Researcher: Which surface of the target does this antibody Fv cover?

Modeller: Mainly a face of beta strands, rich in charged and polar side chains, on a pesticidal crystal protein Cry22Aa Ig-like domain-containing protein from an unclassified Carnobacterium. All structures and binding effects here are computed, not measured.

Researcher: The target sequence is: MEKTFQTNELTTPVIEAGNIELRVGESYDLLVGVTAVDSSGKDISRELEVENGIDVHKEGIYSVHYSIRDSSGCKVTKTVRAKVS

The starting design is: VH: EVQLQESGPSLVKPSQTLSLTCSVTGDSITSGGWSWIRKFPGNKLEYMGYISSKENTYYHPSLKSRISITRDTSKNQHYLQLSSVTTEDTATYYCANDKLSYWGEGTLVTVSA VL: DIVLTQSPATLSVTPGDSVSLSCRASQSIEEVLHWYQQKSHESPRLLIKYANELQSGIPSRFSGSGSGTDFTLSINSVETEDFGMYFCQQDRVSPFTFGGGTKLEIK

Predicted complex (target, then binder):
């Protein structure tokens, strides 16, 4: 096992999310492929919240804001782009 | 639509506990989280902490030994208690929703002997 | 803790002028920066979320830009009701922090 305890001992939760590509009118789920872990590496993705203003029927670039709170109440927010084309 | 109003004493003596109430109308306090913020003389703002819809709390590290945020769902109120106050706790205290988009009017609390 | 530094501390303008207010973060907060207005005897009012997302009911003369560490609030053609304090705030990571504010005042 590689010794990574310093890189694995996070002080805040971490969100992994990428930019999103949608076609006009496409059915979508913003939580698919998005994960969050707490400072111990525990998967807390079920606690993810998402904020967005996507109109999937209108072409454009939209911002998507994911946030997560761990059991200590610490919050992290990550913003990605959603392109509707 | 959502309105918040702070209430409590305007003057507190050093070493006492400051207790404030935030009354919420236009939404249930169980639908989201609620925050406390204070503004010191000189326009310095400090986020103090919050309570979630599940009653999990977050407190600013500098306050965590002295602060308590609680709620009473039957009264649709949440509360701030700050113990062992000093003159450095003199500030205008605001309650707000978790996203900081709805704020109360603020209440000035002076800590003075 | 992430320090937000606002400049200038005071900005004196004539109604009709266009202005820009600066907020700089001590480390990257991506786009997770919000702008508030506070007029005398009022509570803070949210203007802009996530650097550039104008909130409902806020006049279109307000706009925001920036990412990473450098952010700008712009007011195109200042009106008399715009004078007051302006604060930036980050909640990219706890503890959440505010900038020291810029006072916009009439020249």
């Amino acid at each position: 096992m590689e010794k990574t305890f310093q890189t694995n001992e996070l002080t805040t939760p971490v969100i992994e999310a990428g930019n999103i590509e949608l076609r006009v009118g496409e059915s979508y789920d913003l939580l698919v492929g998005v994960t969050a872990v707490d400072s111990s590496g525990k998967d807390i993705s079920r606690e993810l919240e998402v904020e967005n203003g996507i109109d999937v029927h209108k072409e454009g670039i939209y911002s998507v804001h994911y946030s997560i709170r761990d059991s200590s109440g610490c919050k992290v927010t990550k913003t990605v782009r959603a392109k509707v084309s | 639509e959502v309105q918040l109003q702070e209430s409590g004493p305007s003057l507190v003596k050093p070493s006492q506990t400051l207790s404030l109430t935030c009354s919420v109308t236009g939404d249930s306090i169980t639908s989201g989280g609620w925050s406390w913020i204070r503004k010191f003389p000189g326009n310095k703002l400090e986020y103090m902490g919050y309570i979630s819809s599940k009653e999990n709390t977050y407190y600013h590290p500098s306050l965590k030994s002295r602060i308590s945020i609680t709620r009473d769902t039957s009264k649709n109120q949440h509360y701030l208690q700050l113990s062992s106050v000093t003159t450095e706790d003199t500030a205008t205290y605001y309650c707000a929703n978790d996203k900081l988009s709805y704020w109360g009017e603020g209440t000035l609390v002076t800590v003075s002997a | 803790d992430i320090v937000l530094t606002q400049s200038p501390a005071t900005l004196s303008v004539t109604p009709g002028d266009s202005v820009s207010l600066s907020c700089r973060a001590s480390q990257s907060i991506e786009e997770v920066l919000h702008w508030y207005q506070q007029k005398s005897h009022e509570s803070p009012r949210l203007l802009i979320k996530y650097a550039n997302e104008l909130q409902s009911g806020i006049p279109s003369r307000f706009s925001g830009s920036g990412s990473g560490t450098d952010f700008t609030l712009s007011i195109n053609s200042v009106e008399t009701e715009d004078f007051g304090m302006y604060f930036c705030q980050q909640d990219r990571v706890s503890p959440f922090t505010f900038g020291g504010g810029t006072k916009l005042e009439i020249k």

HC and LC mark the binder's heavy and light chains, each numbered sequentially. What happens with LC Y to K at position 50, E to F at position 53 and S to Y at position 94?

Modeller: The modelled interface deteriorates sharply. In the starting CDR-L2, Y50 and E53 hydrogen-bond to target E51 and H65 respectively, while S94 in CDR-L3 bonds to the backbone of target K75. The mutant has no reliable placement, so its contacts are unknown. The starting design remains the current lead.

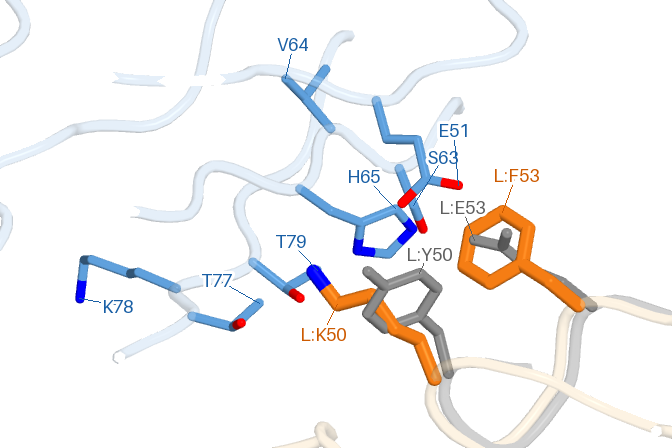
LC Y to K at position 50 and E to F at position 53, overlaid on the earlier pose near target E51 and H65, with old side chains gray, new ones orange and target residues blue. Here and below, any dashes link polar atoms that lie close in one sampled model; some don't hold up in repeat predictions, and the text doesn't count them.

Researcher: What about HC Y to H at position 50, with LC Y to L at position 50 and S to G at position 94?

Modeller: Computed binding goes down steeply, and the new contacts are uncertain. HC Y50, in CDR-H2, originally hydrogen-bonds to target R69, and the LC Y50 ring lies against target H65. Leucine may replace that ring poorly, and glycine may loosen CDR-L3.

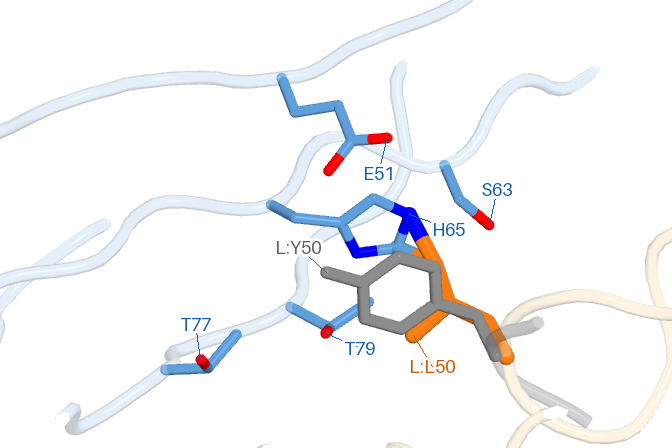
LC Y to L at position 50, near target E51 and H65.

Researcher: And HC Y to F at position 58 with LC V to I at position 93?

Modeller: The pair is predicted to be harmless, but brings no gain and is not kept. In CDR-H2, phenylalanine retains tyrosine's contact with target G73 but loses C74. In CDR-L3, valine rests against target T12 and V76, whereas isoleucine only grazes T12 and K75. This packing seems to allow some variation.

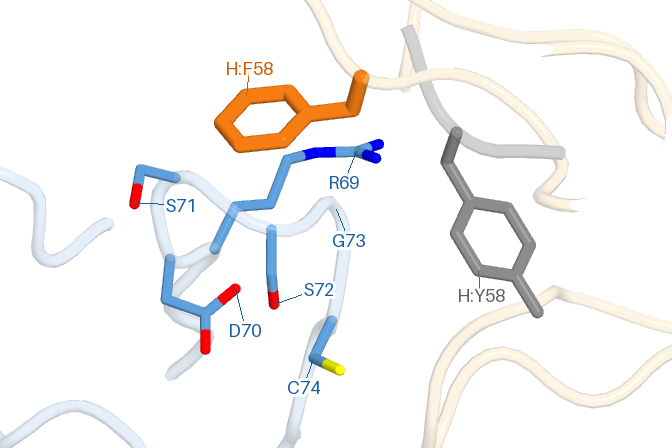
HC Y to F at position 58, near target G73 and C74.

Researcher: How about LC E to W at position 30, E to T at position 31 and Y to Q at position 50?

Modeller: The modelled interaction gets much weaker. In CDR-L1, E30 only brushes the target, but E31 forms a salt bridge with target R81. Losing that charge along with the LC Y50 ring may be the cost, though no dependable structure confirms it.

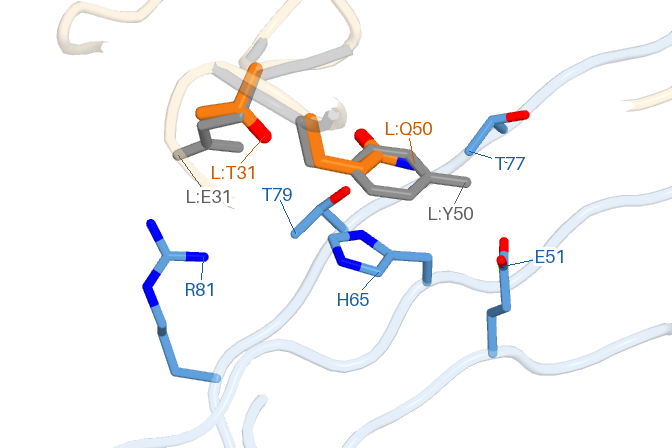
LC Y to Q at position 50 and E to T at position 31, overlaid on the earlier pose near target H65 and R81.

Researcher: What of HC Y to R at position 58 with LC E to H at position 31?

Modeller: These substitutions are expected to hurt. They remove a ring covering target G73 and C74 and the acid paired with target R81. The new geometry is unresolved, but arginine might be unwelcome near target R69.

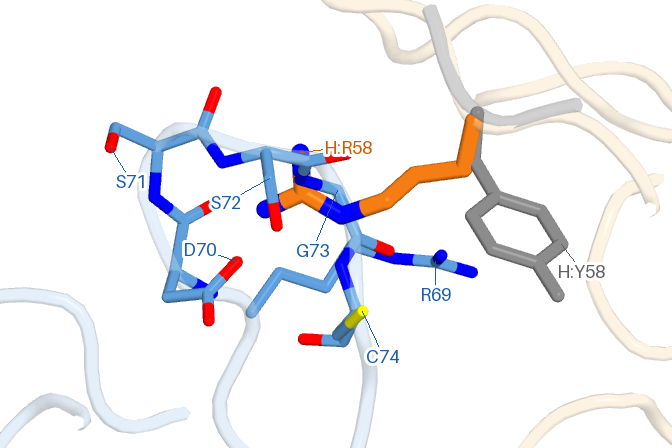
HC Y to R at position 58, overlaid on the earlier pose near target R69, G73 and C74.

Researcher: And LC Y to R at position 50 with D to L at position 91?

Modeller: Computed binding drops a long way, with no trustworthy pose. LC D91, in CDR-L3, pairs with the charge of target K75, which leucine cannot do. The ring against target H65 also goes, so either loss could matter.

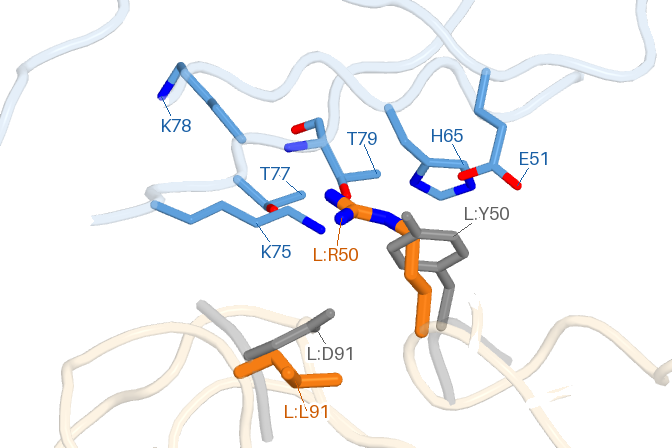
LC Y to R at position 50 and D to L at position 91, overlaid on the earlier pose near target H65 and K75.

Researcher: What about HC Y to P at position 50, with LC E to I at position 31 and Y to F at position 50?

Modeller: Computed binding is essentially unchanged, so the current lead stays. HC P50 still touches target R69 and LC F50 still meets target H65, without the tyrosines' hydrogen bonds. LC I31 trades the salt bridge for packing against target T79, and HC D98 replaces LC D91 as the partner of target K75. This suggests that the LC Y50 ring matters more than its hydroxyl.

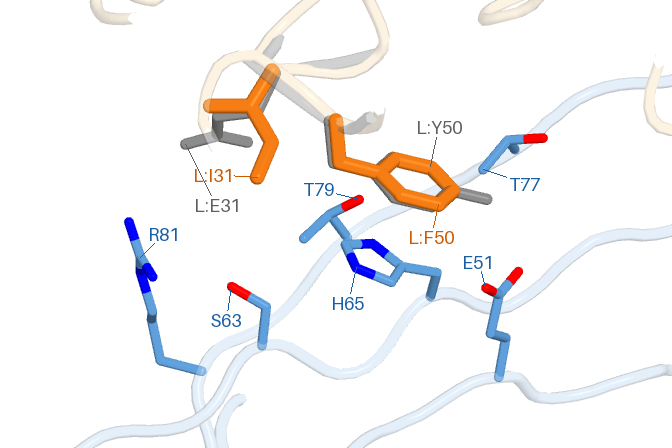
LC Y to F at position 50 and E to I at position 31, near target H65, T79 and R81.

Researcher: And HC K to Y at position 54 with LC E to K at position 31?

Modeller: The modelled interaction gets weaker. Both original residues form salt bridges, HC K54 in CDR-H2 with target E47 and LC E31 with target R81. The new lysine may repel R81, although the mutant's placement is uncertain.

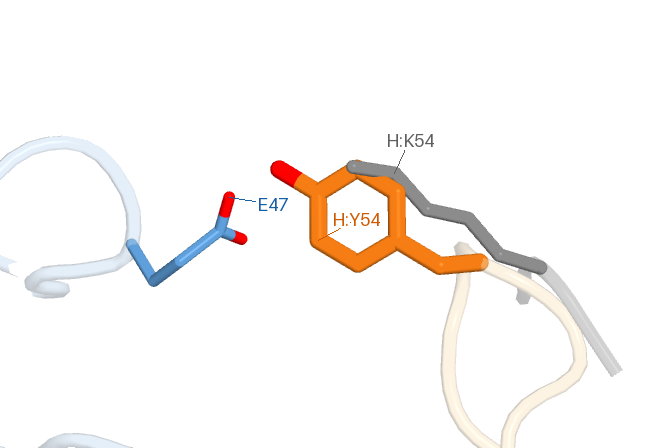
HC K to Y at position 54, near target E47.

Researcher: What do LC V to A at position 32 and E to S at position 53 do?

Modeller: The modelled interface improves, and this mutant becomes the current lead. Alanine in CDR-L1 keeps valine's contact with target T77. The hydrogen bonds from LC E53 to target H65 and LC Y50 to target E51 disappear, but LC E30 gains a salt bridge with target K78, and HC N56 meets target S71. Smaller side chains may let the binder settle differently, though neither substitution is isolated.

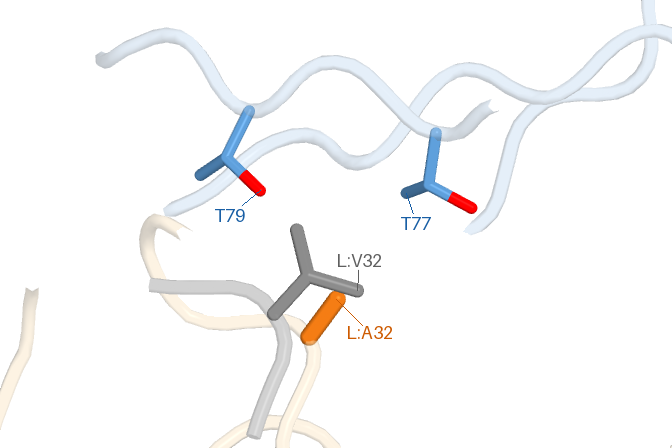
LC V to A at position 32, near target T77 and T79.

Researcher: From there, what about HC G to S at position 32, with LC R to A at position 92 and S to F at position 94?

Modeller: The combination is predicted to be very harmful. HC G32, in CDR-H1, has no stable target contact, but LC R92 and S94 pair backbone to backbone with target T77 and K75. New side chains could disturb that pairing by reshaping CDR-L3, but no clear pose emerges.

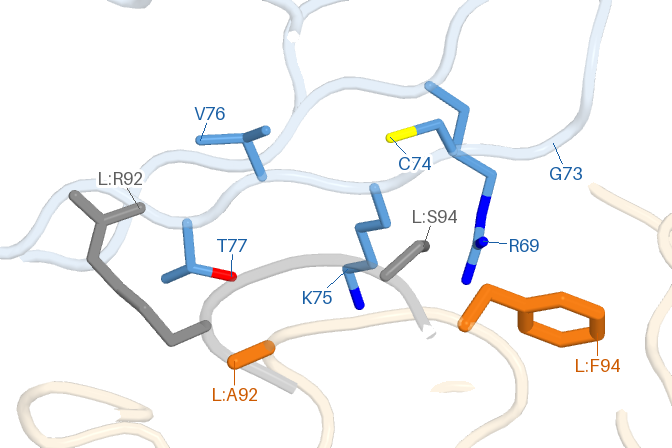
LC S to F at position 94 and R to A at position 92, near target K75 and T77.

Researcher: And LC D to T at position 91 with F to Y at position 96?

Modeller: The modelled interface deteriorates greatly. Both CDR-L3 residues engage target K75 in the current lead, D91 by charge and F96 by packing. The mutant's contacts are unclear, but the missing charge or added hydroxyl could be responsible.

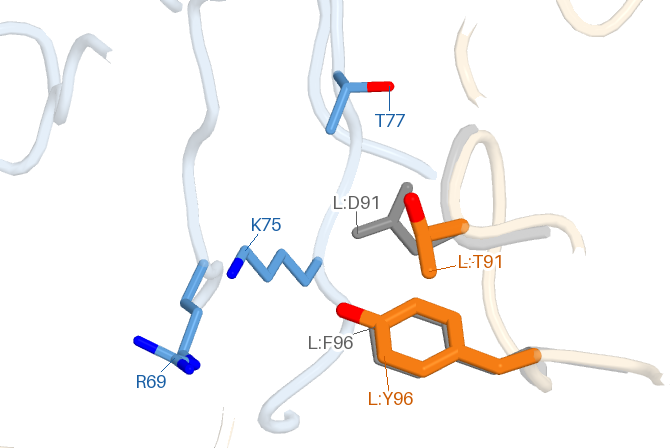
LC D to T at position 91 and F to Y at position 96, near target R69, K75 and T77.

Researcher: How about HC K to N at position 99, with LC Q to E at position 55 and F to L at position 96?

Modeller: Computed binding goes up greatly, making this the current lead. HC K99, in CDR-H3, forms salt bridges with target E49 and E51, whereas asparagine makes no lasting contact. Neither residue at position 55 in CDR-L2 does either. LC L96 leaves target K75 and just skims R69, while LC D91 now lies against K75 and HC framework Y47 hydrogen-bonds to R69. Leucine may make room around these basic target residues, but the credit cannot be divided.

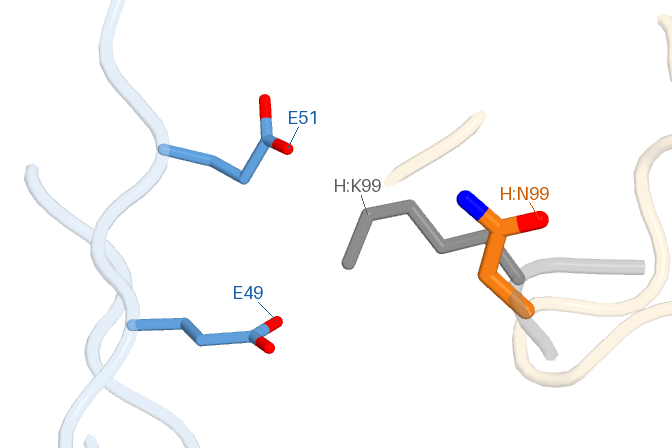
HC K to N at position 99, near target E49 and E51.

Researcher: What of HC Y to Q at position 50 with LC R to M at position 92?

Modeller: This is expected to hurt badly, and the mutant cannot be placed reliably. HC Y50 covers target R69 and G73, and LC R92 bonds to the backbone of target T77. Since proline is tolerated at HC position 50 in an earlier mutant, losing arginine may matter more.

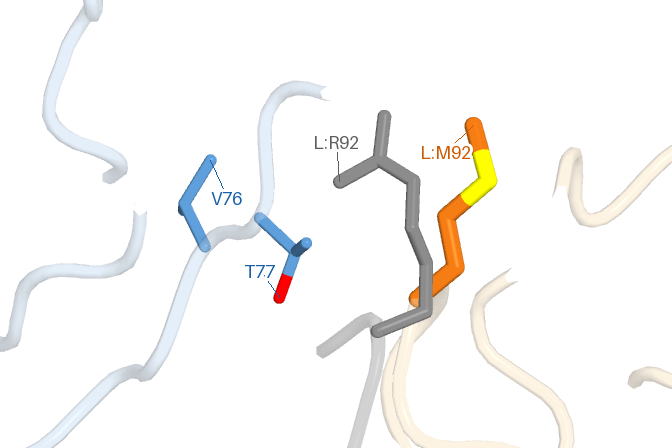
LC R to M at position 92, near target V76 and T77.

Researcher: And LC E to V at position 31, S to D at position 94 and L to F at position 96?

Modeller: The modelled interaction gets far weaker, leaving no convincing pose. In the current lead, LC E31 reaches target S63, H65, T79 and R81, and valine cannot supply its polar bonds. Aspartate may upset the backbone pairing with target K75, and phenylalanine may crowd target R69.

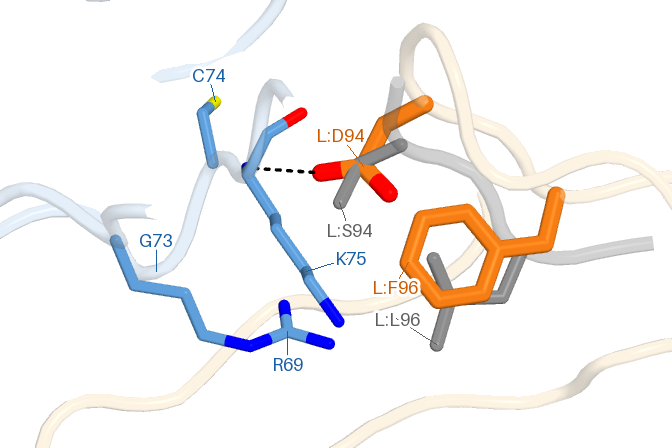
LC S to D at position 94 and L to F at position 96, near target R69 and K75.

Researcher: What about LC Y to I at position 50, D to S at position 91 and R to H at position 92?

Modeller: Computed binding goes down heavily. The mutant gives up the ring against target E51 and H65, the acid paired with K75 and the arginine beside T77. Its own contacts are undetermined, and any of these losses could contribute.

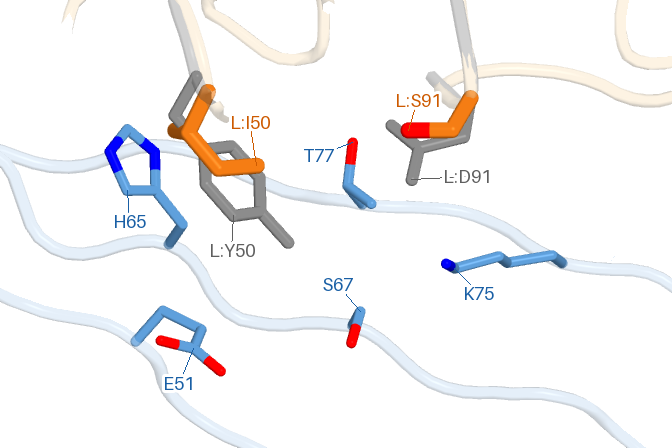
LC D to S at position 91 and Y to I at position 50, overlaid on the earlier pose near target H65 and K75.

Researcher: Which design comes out best overall?

Modeller: The current lead, carrying HC N99 and LC A32, S53, E55 and L96. Its interface is confidently modelled, and its predicted binding is far stronger than at the start. Its sequence is: VH: EVQLQESGPSLVKPSQTLSLTCSVTGDSITSGGWSWIRKFPGNKLEYMGYISSKENTYYHPSLKSRISITRDTSKNQHYLQLSSVTTEDTATYYCANDNLSYWGEGTLVTVSA VL: DIVLTQSPATLSVTPGDSVSLSCRASQSIEEALHWYQQKSHESPRLLIKYANSLESGIPSRFSGSGSGTDFTLSINSVETEDFGMYFCQQDRVSPLTFGGGTKLEIK

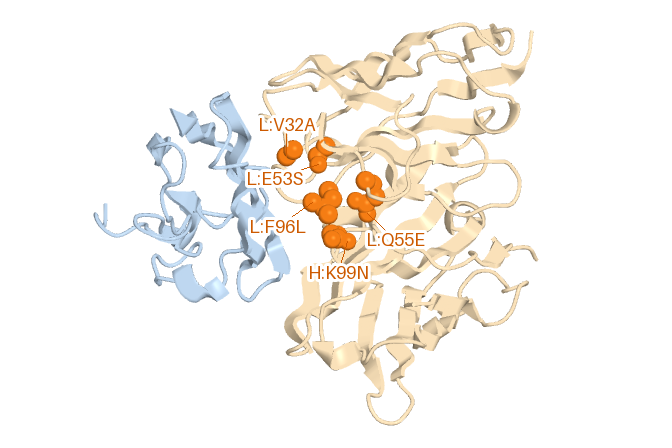
The whole final complex, with the target pale blue, the binder pale orange and side chains that differ from the start as orange spheres.

Researcher: What does this target want from a binder?

Modeller: The predictions favor backbone pairing with target K75 and T77 through LC S94 and R92, and an aromatic ring at LC position 50 against target H65. Complementary charges surround these: LC D91, E30, E31 and K49 meet target K75, K78, R81 and E51 respectively, while HC D98 and K54 meet target R69 and E47.

They also favor smaller side chains at LC positions 32, 53 and 96, alongside HC N99 and LC E55. They argue against replacing LC D91, R92 or S94, removing the ring at LC position 50, or putting a positive charge at LC position 31 or HC position 58. Every mutant combines substitutions, so each single-position preference remains an inference.